# Redesigning a nanobody against an archaeal RelE/ParE toxin

The starting design was a 118-residue nanobody with no well-defined pose on its target, an archaeal RelE/ParE family toxin from a type II toxin-antitoxin system. All structures and binding effects here were computed, not measured.

Target: MVIVEFDSIFEKKITRIKDSSLKDKLKKQIKKIVDNPKIGKPMKHERKNTREIYIRPFRLSYAFIELEDVLVFLDFYHKDKQ

Starting nanobody: QVQLVQSGGGLVQAGGSLRLSCAASVRLFDFYVMGWYRQAPGKQRELVADIEDDGKTNYADSGKGRFTISRDNAKNTVYLQMNRLKPEDTAVYYCHAKNKFSPSQQAWGQGTQVTVSS

Co-folded model of the target and the binder:
């Protein structure tokens, strides 16, 4: 059973979502990541050890700390604002 | 730490109504399943009603048709409207919050006494 944490940046971003369809898609992807933390695309270089999942046109960024079974949701952002 | 502050409750005659409120100090309130439980003297705490993050409700048989749970996500608040109260509804009522995605993040309110006199 993974321990799930939410970064404060992620929390602020999610609170601003008014589109209920987008929020539902986000919640479904969070569930999938909790069930299988390695499904997101692993990132390179300065963002090594983080993963992303697309919820077009946005990206959901998270980290999975495998040795401690900790999953941290980091950010939710539009792909053009990378 | 989730903190829940309850208000409402008190003494009411049978047939009367009360509305309970519970305000949550969380940033992702719409990730939480909110519920109302009650505990009468000498009895185990039991579910009265819950309302999921998407608004879906579930009611225990004891209050079905008389009690209504609702939530206001803009105010981080859950409500229990209790109508046609009976003496057997007398109990301490507790608000409960549980993060759907992180179940260890849960908390209970302080409790409020509801007393229904005949």
């Amino acid at each position: 059973m993974v321990i799930v944490e939410f970064d404060s940046i992620f929390e602020k971003k999610i609170t601003r979502i008014k589109d209920s369809s987008l929020k539902d898609k986000l919640k479904k992807q969070i569930k999938k990541i909790v069930d299988n933390p390695k499904i997101g695309k692993p990132m390179k270089h300065e963002r090594k050890n983080t993963r992303e999942i697309y919820i077009r046109p946005f990206r959901l960024s998270y980290a999975f700390i495998e040795l401690e079974d900790v999953l941290v949701f980091l950010d939710f952002y539009h792909k053009d604002k990378q | 730490q989730v903190q829940l502050v309850q208000s409402g409750g008190g003494l009411v005659q049978a047939g009367g109504s009360l509305r309970l409120s519970c305000a949550a100090s969380v940033r992702l309130f719409d990730f939480y399943v909110m519920g109302w439980y009650r505990q009468a003297p000498g009895k185990q705490r039991e579910l009265v009603a819950d309302i999921e993050d998407d608004g879906k409700t579930n009611y225990a048989d004891s209050g079905k048709g008389r009690f209504t749970i609702s939530r206001d996500n803009a105010k981080n608040t859950v409500y229990l409207q209790m109508n046609r109260l009976k003496p057997e509804d007398t109990a301490v009522y507790y608000c409960h919050a549980k993060n759907k995605f992180s179940p260890s993040q849960q908390a209970w309110g302080q409790g409020t006494q509801v007393t229904v006199s005949s």

Numbering is sequential along each chain. Each variant was made from, and compared with, the best design so far, called the working design.

## CDR1 and the target's surface

Given L28R and F31V together, the model expected diminished binding. Neither the start nor this variant settled into a reliable pose, so contacts could not explain the drop or separate the two CDR1 replacements.

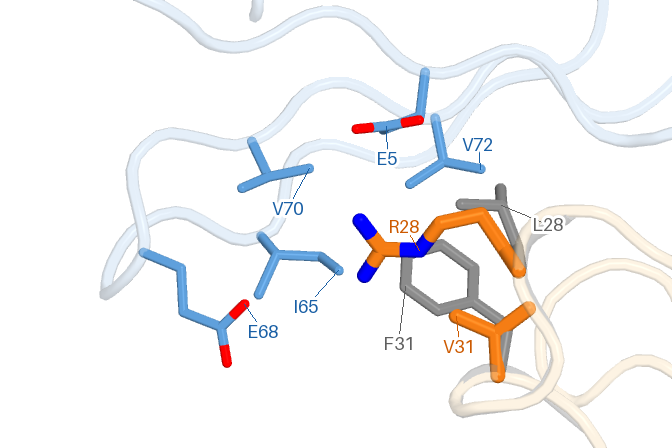
L28R and F31V near target E5, I65, E68, V70 and V72, with the old binder laid onto the new pose, old side chains in gray, new ones in orange and target residues in blue. Dashes in these pictures mark polar contacts in a single prediction; the discussion ignores those that don't recur across predictions.

Variant L28G was predicted to enhance affinity and became the working design. A defined pose appeared, with the backbone of G28 hydrogen-bonding to E11 on a target helix. Glycine's flexibility may have helped the loop settle there.

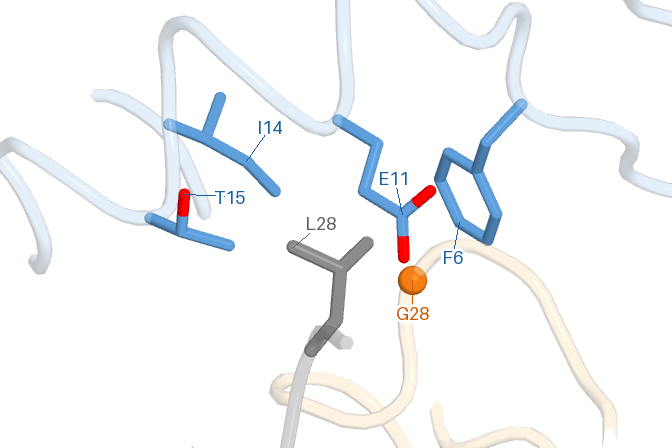
L28G with target F6, E11, I14 and T15.

## CDR3 and the N-terminal strand

With S102Q, predicted binding came out weaker. S102 in CDR3 had hydrogen-bonded to the backbone of target V2 and rested against target V4. With glutamine the pose became uncertain again, so serine stayed.

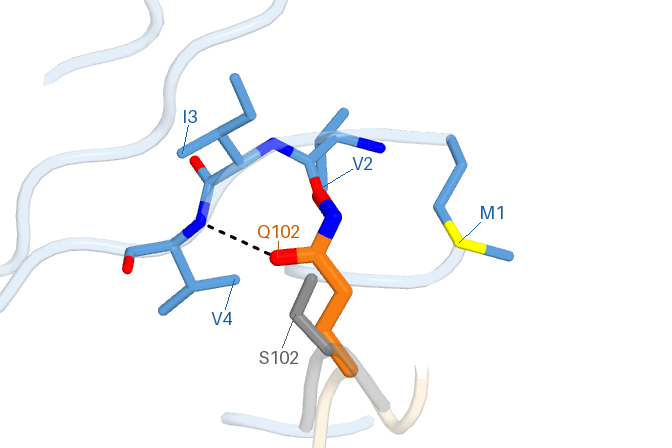
S102Q with target M1, V2, I3 and V4.

What N99L did to modelled binding was improve it, and it was kept. N99 had only grazed V4 and F6 on the target's strand, whereas leucine packed against both, plausibly a better match for two nonpolar side chains. Binder R27 also gained a hydrogen bond to the backbone of target F6.

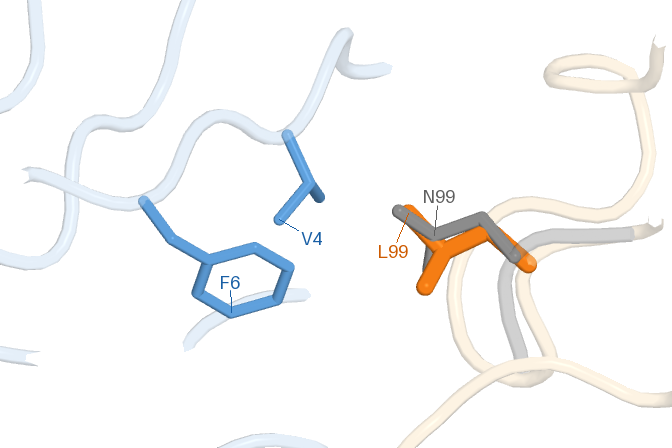
N99L with target V4 and F6.

Given S102Q again, now alongside L99, the model expected improved binding, and the replacement was carried forward. Glutamine kept the hydrogen bond to the target's V2 backbone and packed against target M1 and V4. The same replacement had thus gone both ways, perhaps because L99 now held the loop steadily enough for the longer side chain to be useful.

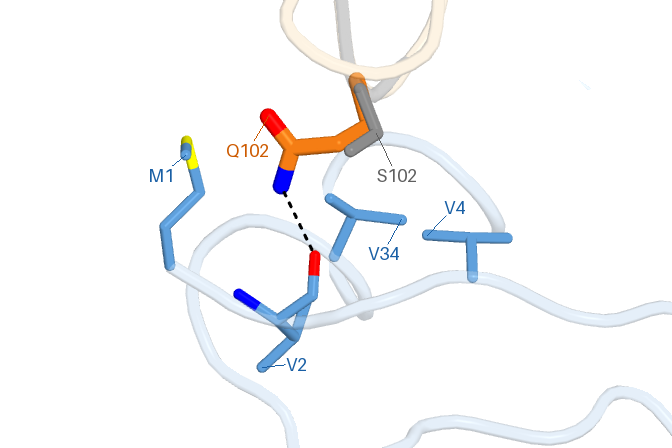
S102Q with target M1, V2, V4 and V34.

## CDR1 beside the strand

Variant R27T was predicted to lower affinity and was dropped. Binder R27 had lain across target F6, S8 and E11. Threonine preserved the F6 contact and the hydrogen bond to its backbone, but seemed too short to reach S8 and E11.

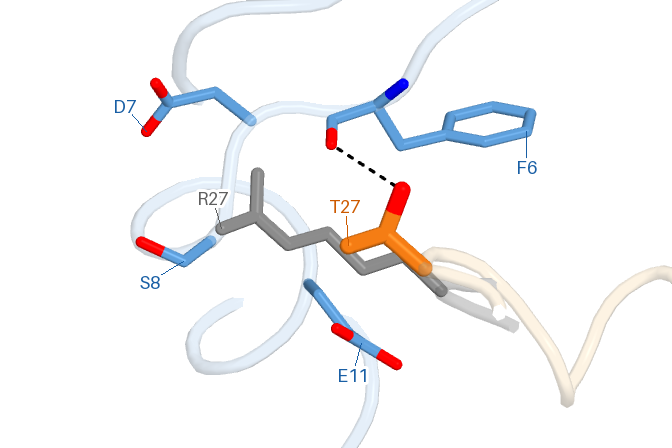
R27T with target F6, D7, S8 and E11.

## The loops around the lysine-rich helix

With K100M, computed binding came out stronger, giving a new working design. K100 in CDR3 had made no consistent contact, while methionine packed against target K27. Neighboring binder F101 gained packing on target F6 and a backbone hydrogen bond to target K31. An uncharged chain could plausibly lie along the lysine's hydrocarbon stem without repelling its tip.

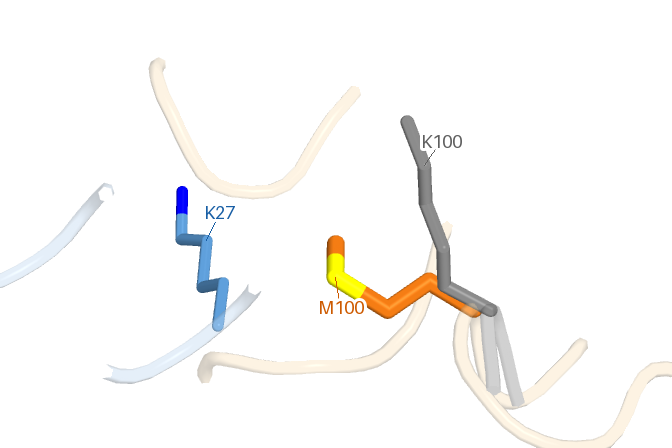
K100M with target K27.

What K98R did to predicted binding was essentially nothing, and lysine stayed. Neither side chain at this CDR3 position engaged the target consistently. The hydrogen bond from binder F101 to target K31 disappeared, suggesting that it mattered little by itself.

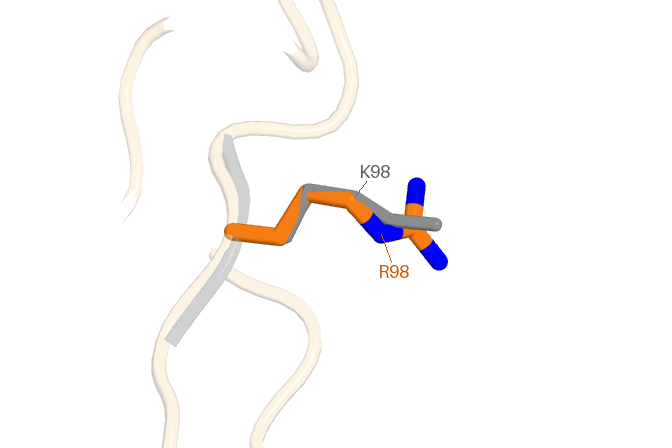
K98R, with no target residue close enough to be drawn.

Given F29Y and D30K together, the model expected greatly diminished binding. In CDR1, F29 had only brushed target E11, but D30 had formed a salt bridge with target K23. The variant no longer held a clear pose. Putting a positive charge opposite that lysine was the likelier cause, though neither replacement was tested alone.

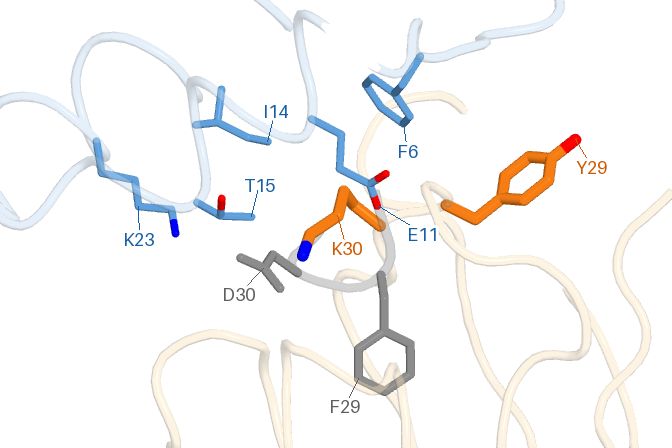
F29Y and D30K with target F6, E11, I14, T15 and K23, the variant laid onto the earlier design's pose.

Variant D53L was predicted to lower affinity sharply. D53 in CDR2 had formed a salt bridge with target K27. Leucine still packed against that lysine but offered nothing to its charge. Binder F101 also lost its packing on target F6 and its hydrogen bond to target K31.

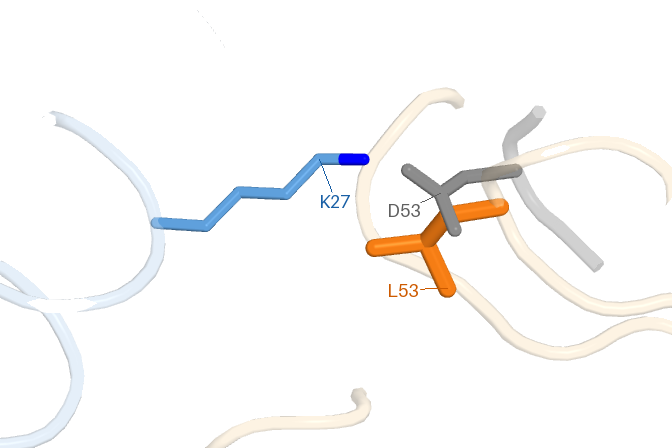
D53L with target K27.

With F31L, modelled binding came out far weaker. Binder F31 in CDR1 had nestled among target F6, F10, I14, K27 and I30, where the strand meets the helices. Leucine reached only F6 and I14. Binder R27 lost its hydrogen bond to target F6, and binder F101 again lost its F6 packing and K31 bond. The ring apparently filled this site in a way that supported both loops.

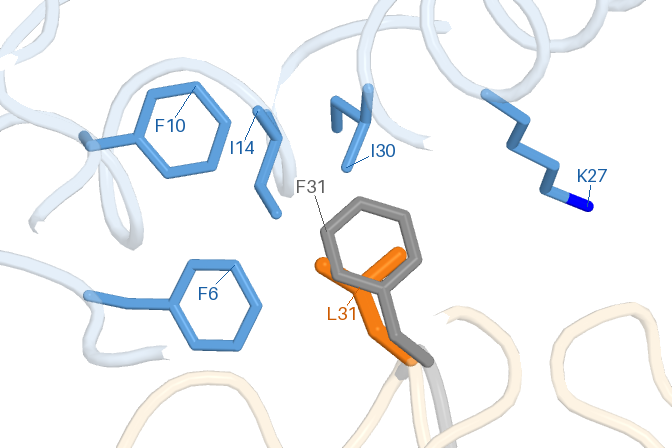
F31L with target F6, F10, I14, K27 and I30.

What D53S did to expected binding was reduce it, so aspartate remained. Serine replaced the salt bridge to target K27 with a hydrogen bond, and the bond from binder F101 to target K31 was lost. Serine cost less than leucine had, suggesting that a polar partner partly satisfied this lysine while a negative charge suited it best.

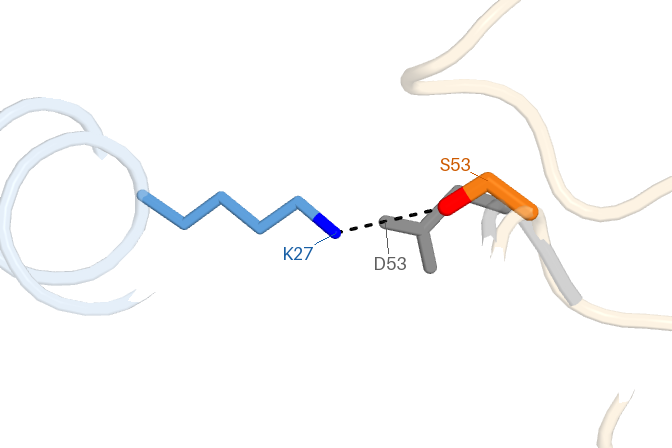
D53S with target K27.

## CDR3 between strand and helix

Given L99I and F101W together, the model expected much poorer binding. Isoleucine contacted target V4 and F6, as leucine had. Tryptophan kept phenylalanine's contacts with target F6, K27, I30 and K31, reached V34, and hydrogen-bonded to the K27 backbone in place of the earlier bond to K31. Binder F31, however, lost touch with target I30. The larger ring may have crowded it, but isoleucine's different branching could also have been responsible.

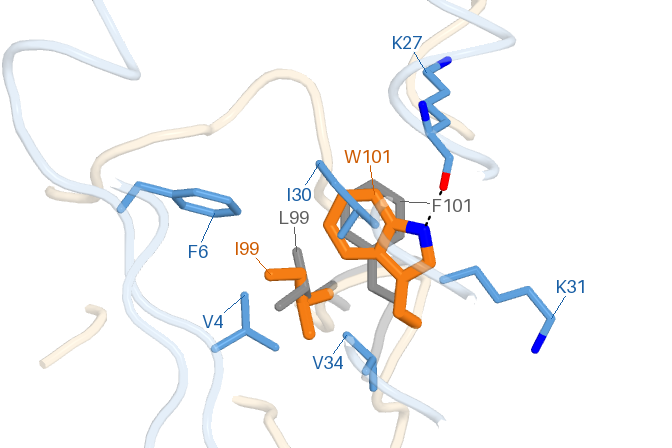
L99I and F101W with target V4, F6, K27, I30, K31 and V34.

Variant L99M was predicted to lower affinity, and leucine stayed. Methionine still packed against target V4 and F6, but the hydrogen bonds from binder R27 to target F6 and from binder F101 to target K31 were lost. Leucine's shape may have seated the loop better than a flexible, unbranched chain.

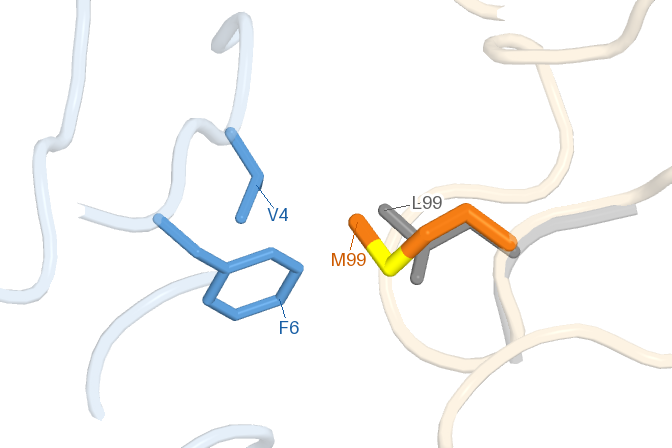
L99M with target V4 and F6.

## CDR1 across the helices

With R27Y and G28I together, predicted binding came out stronger, and both were kept. Tyrosine packed against target E11 but gave up arginine's contacts with F6 and S8, including the hydrogen bond. Isoleucine traded glycine's backbone bond to E11 for packing against target F10, E11 and I14. Binder D30 gained a salt bridge and a backbone hydrogen bond to target K27, while binder Q105 left target I3.

The added nonpolar packing and charge pairing probably outweighed the losses, though neither replacement could be credited alone. Position 28 evidently had room for a side chain, so the earlier gain from glycine was not simply a requirement for small size.

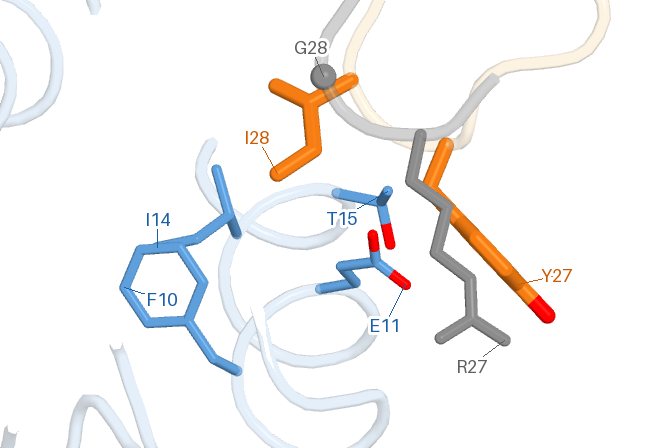
R27Y and G28I with target F10, E11, I14 and T15, the old binder laid onto the new pose.

What D30P did to computed binding was reduce it greatly, and it was discarded. D30 had packed against target K23, formed salt bridges with K23 and K27, and made a backbone hydrogen bond to K27. Proline, which is uncharged and restricts the backbone, kept no lasting contact. The return of binder Q105 to target I3 did not compensate.

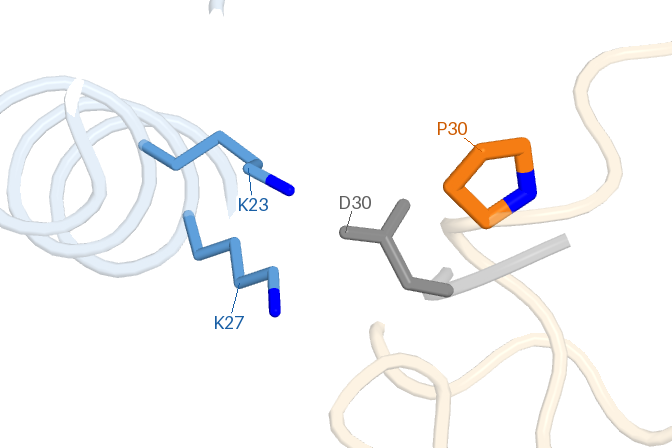
D30P with target K23 and K27.

## The whole interface

The best design overall carried R27Y, L28I (by way of glycine), N99L, K100M and S102Q. It had a confidently modelled interface and was predicted to bind far better than the start.

Final nanobody: QVQLVQSGGGLVQAGGSLRLSCAASVYIFDFYVMGWYRQAPGKQRELVADIEDDGKTNYADSGKGRFTISRDNAKNTVYLQMNRLKPEDTAVYYCHAKLMFQPSQQAWGQGTQVTVSS

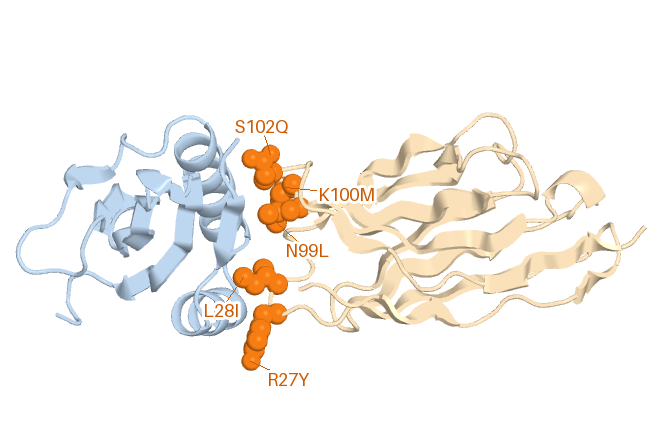
The final complex, with the target in pale blue, the binder in pale orange and side chains that differ from the start as orange spheres.

The predictions favored a nonpolar center with acidic partners for the target's lysines. Binder F31 and F101 shared the patch around target F6 and I30, with L99 against V4 and F6, I28 against F10 and I14, and Y27 beside E11. Binder D30 and D53 paired with target K23 and K27, and the uncharged M100 lay against K27. At the target's N-terminus, binder Q102 and Q105 hydrogen-bonded to the backbone of V2 and V4, though Q102 helped only once L99 was present.

The predictions disfavored removing either aspartate, shrinking F31, or putting threonine at binder position 27. They also warned against treating nonpolar residues as interchangeable: methionine at 99, and I99 combined with W101, reached the same target residues or more and still fared worse.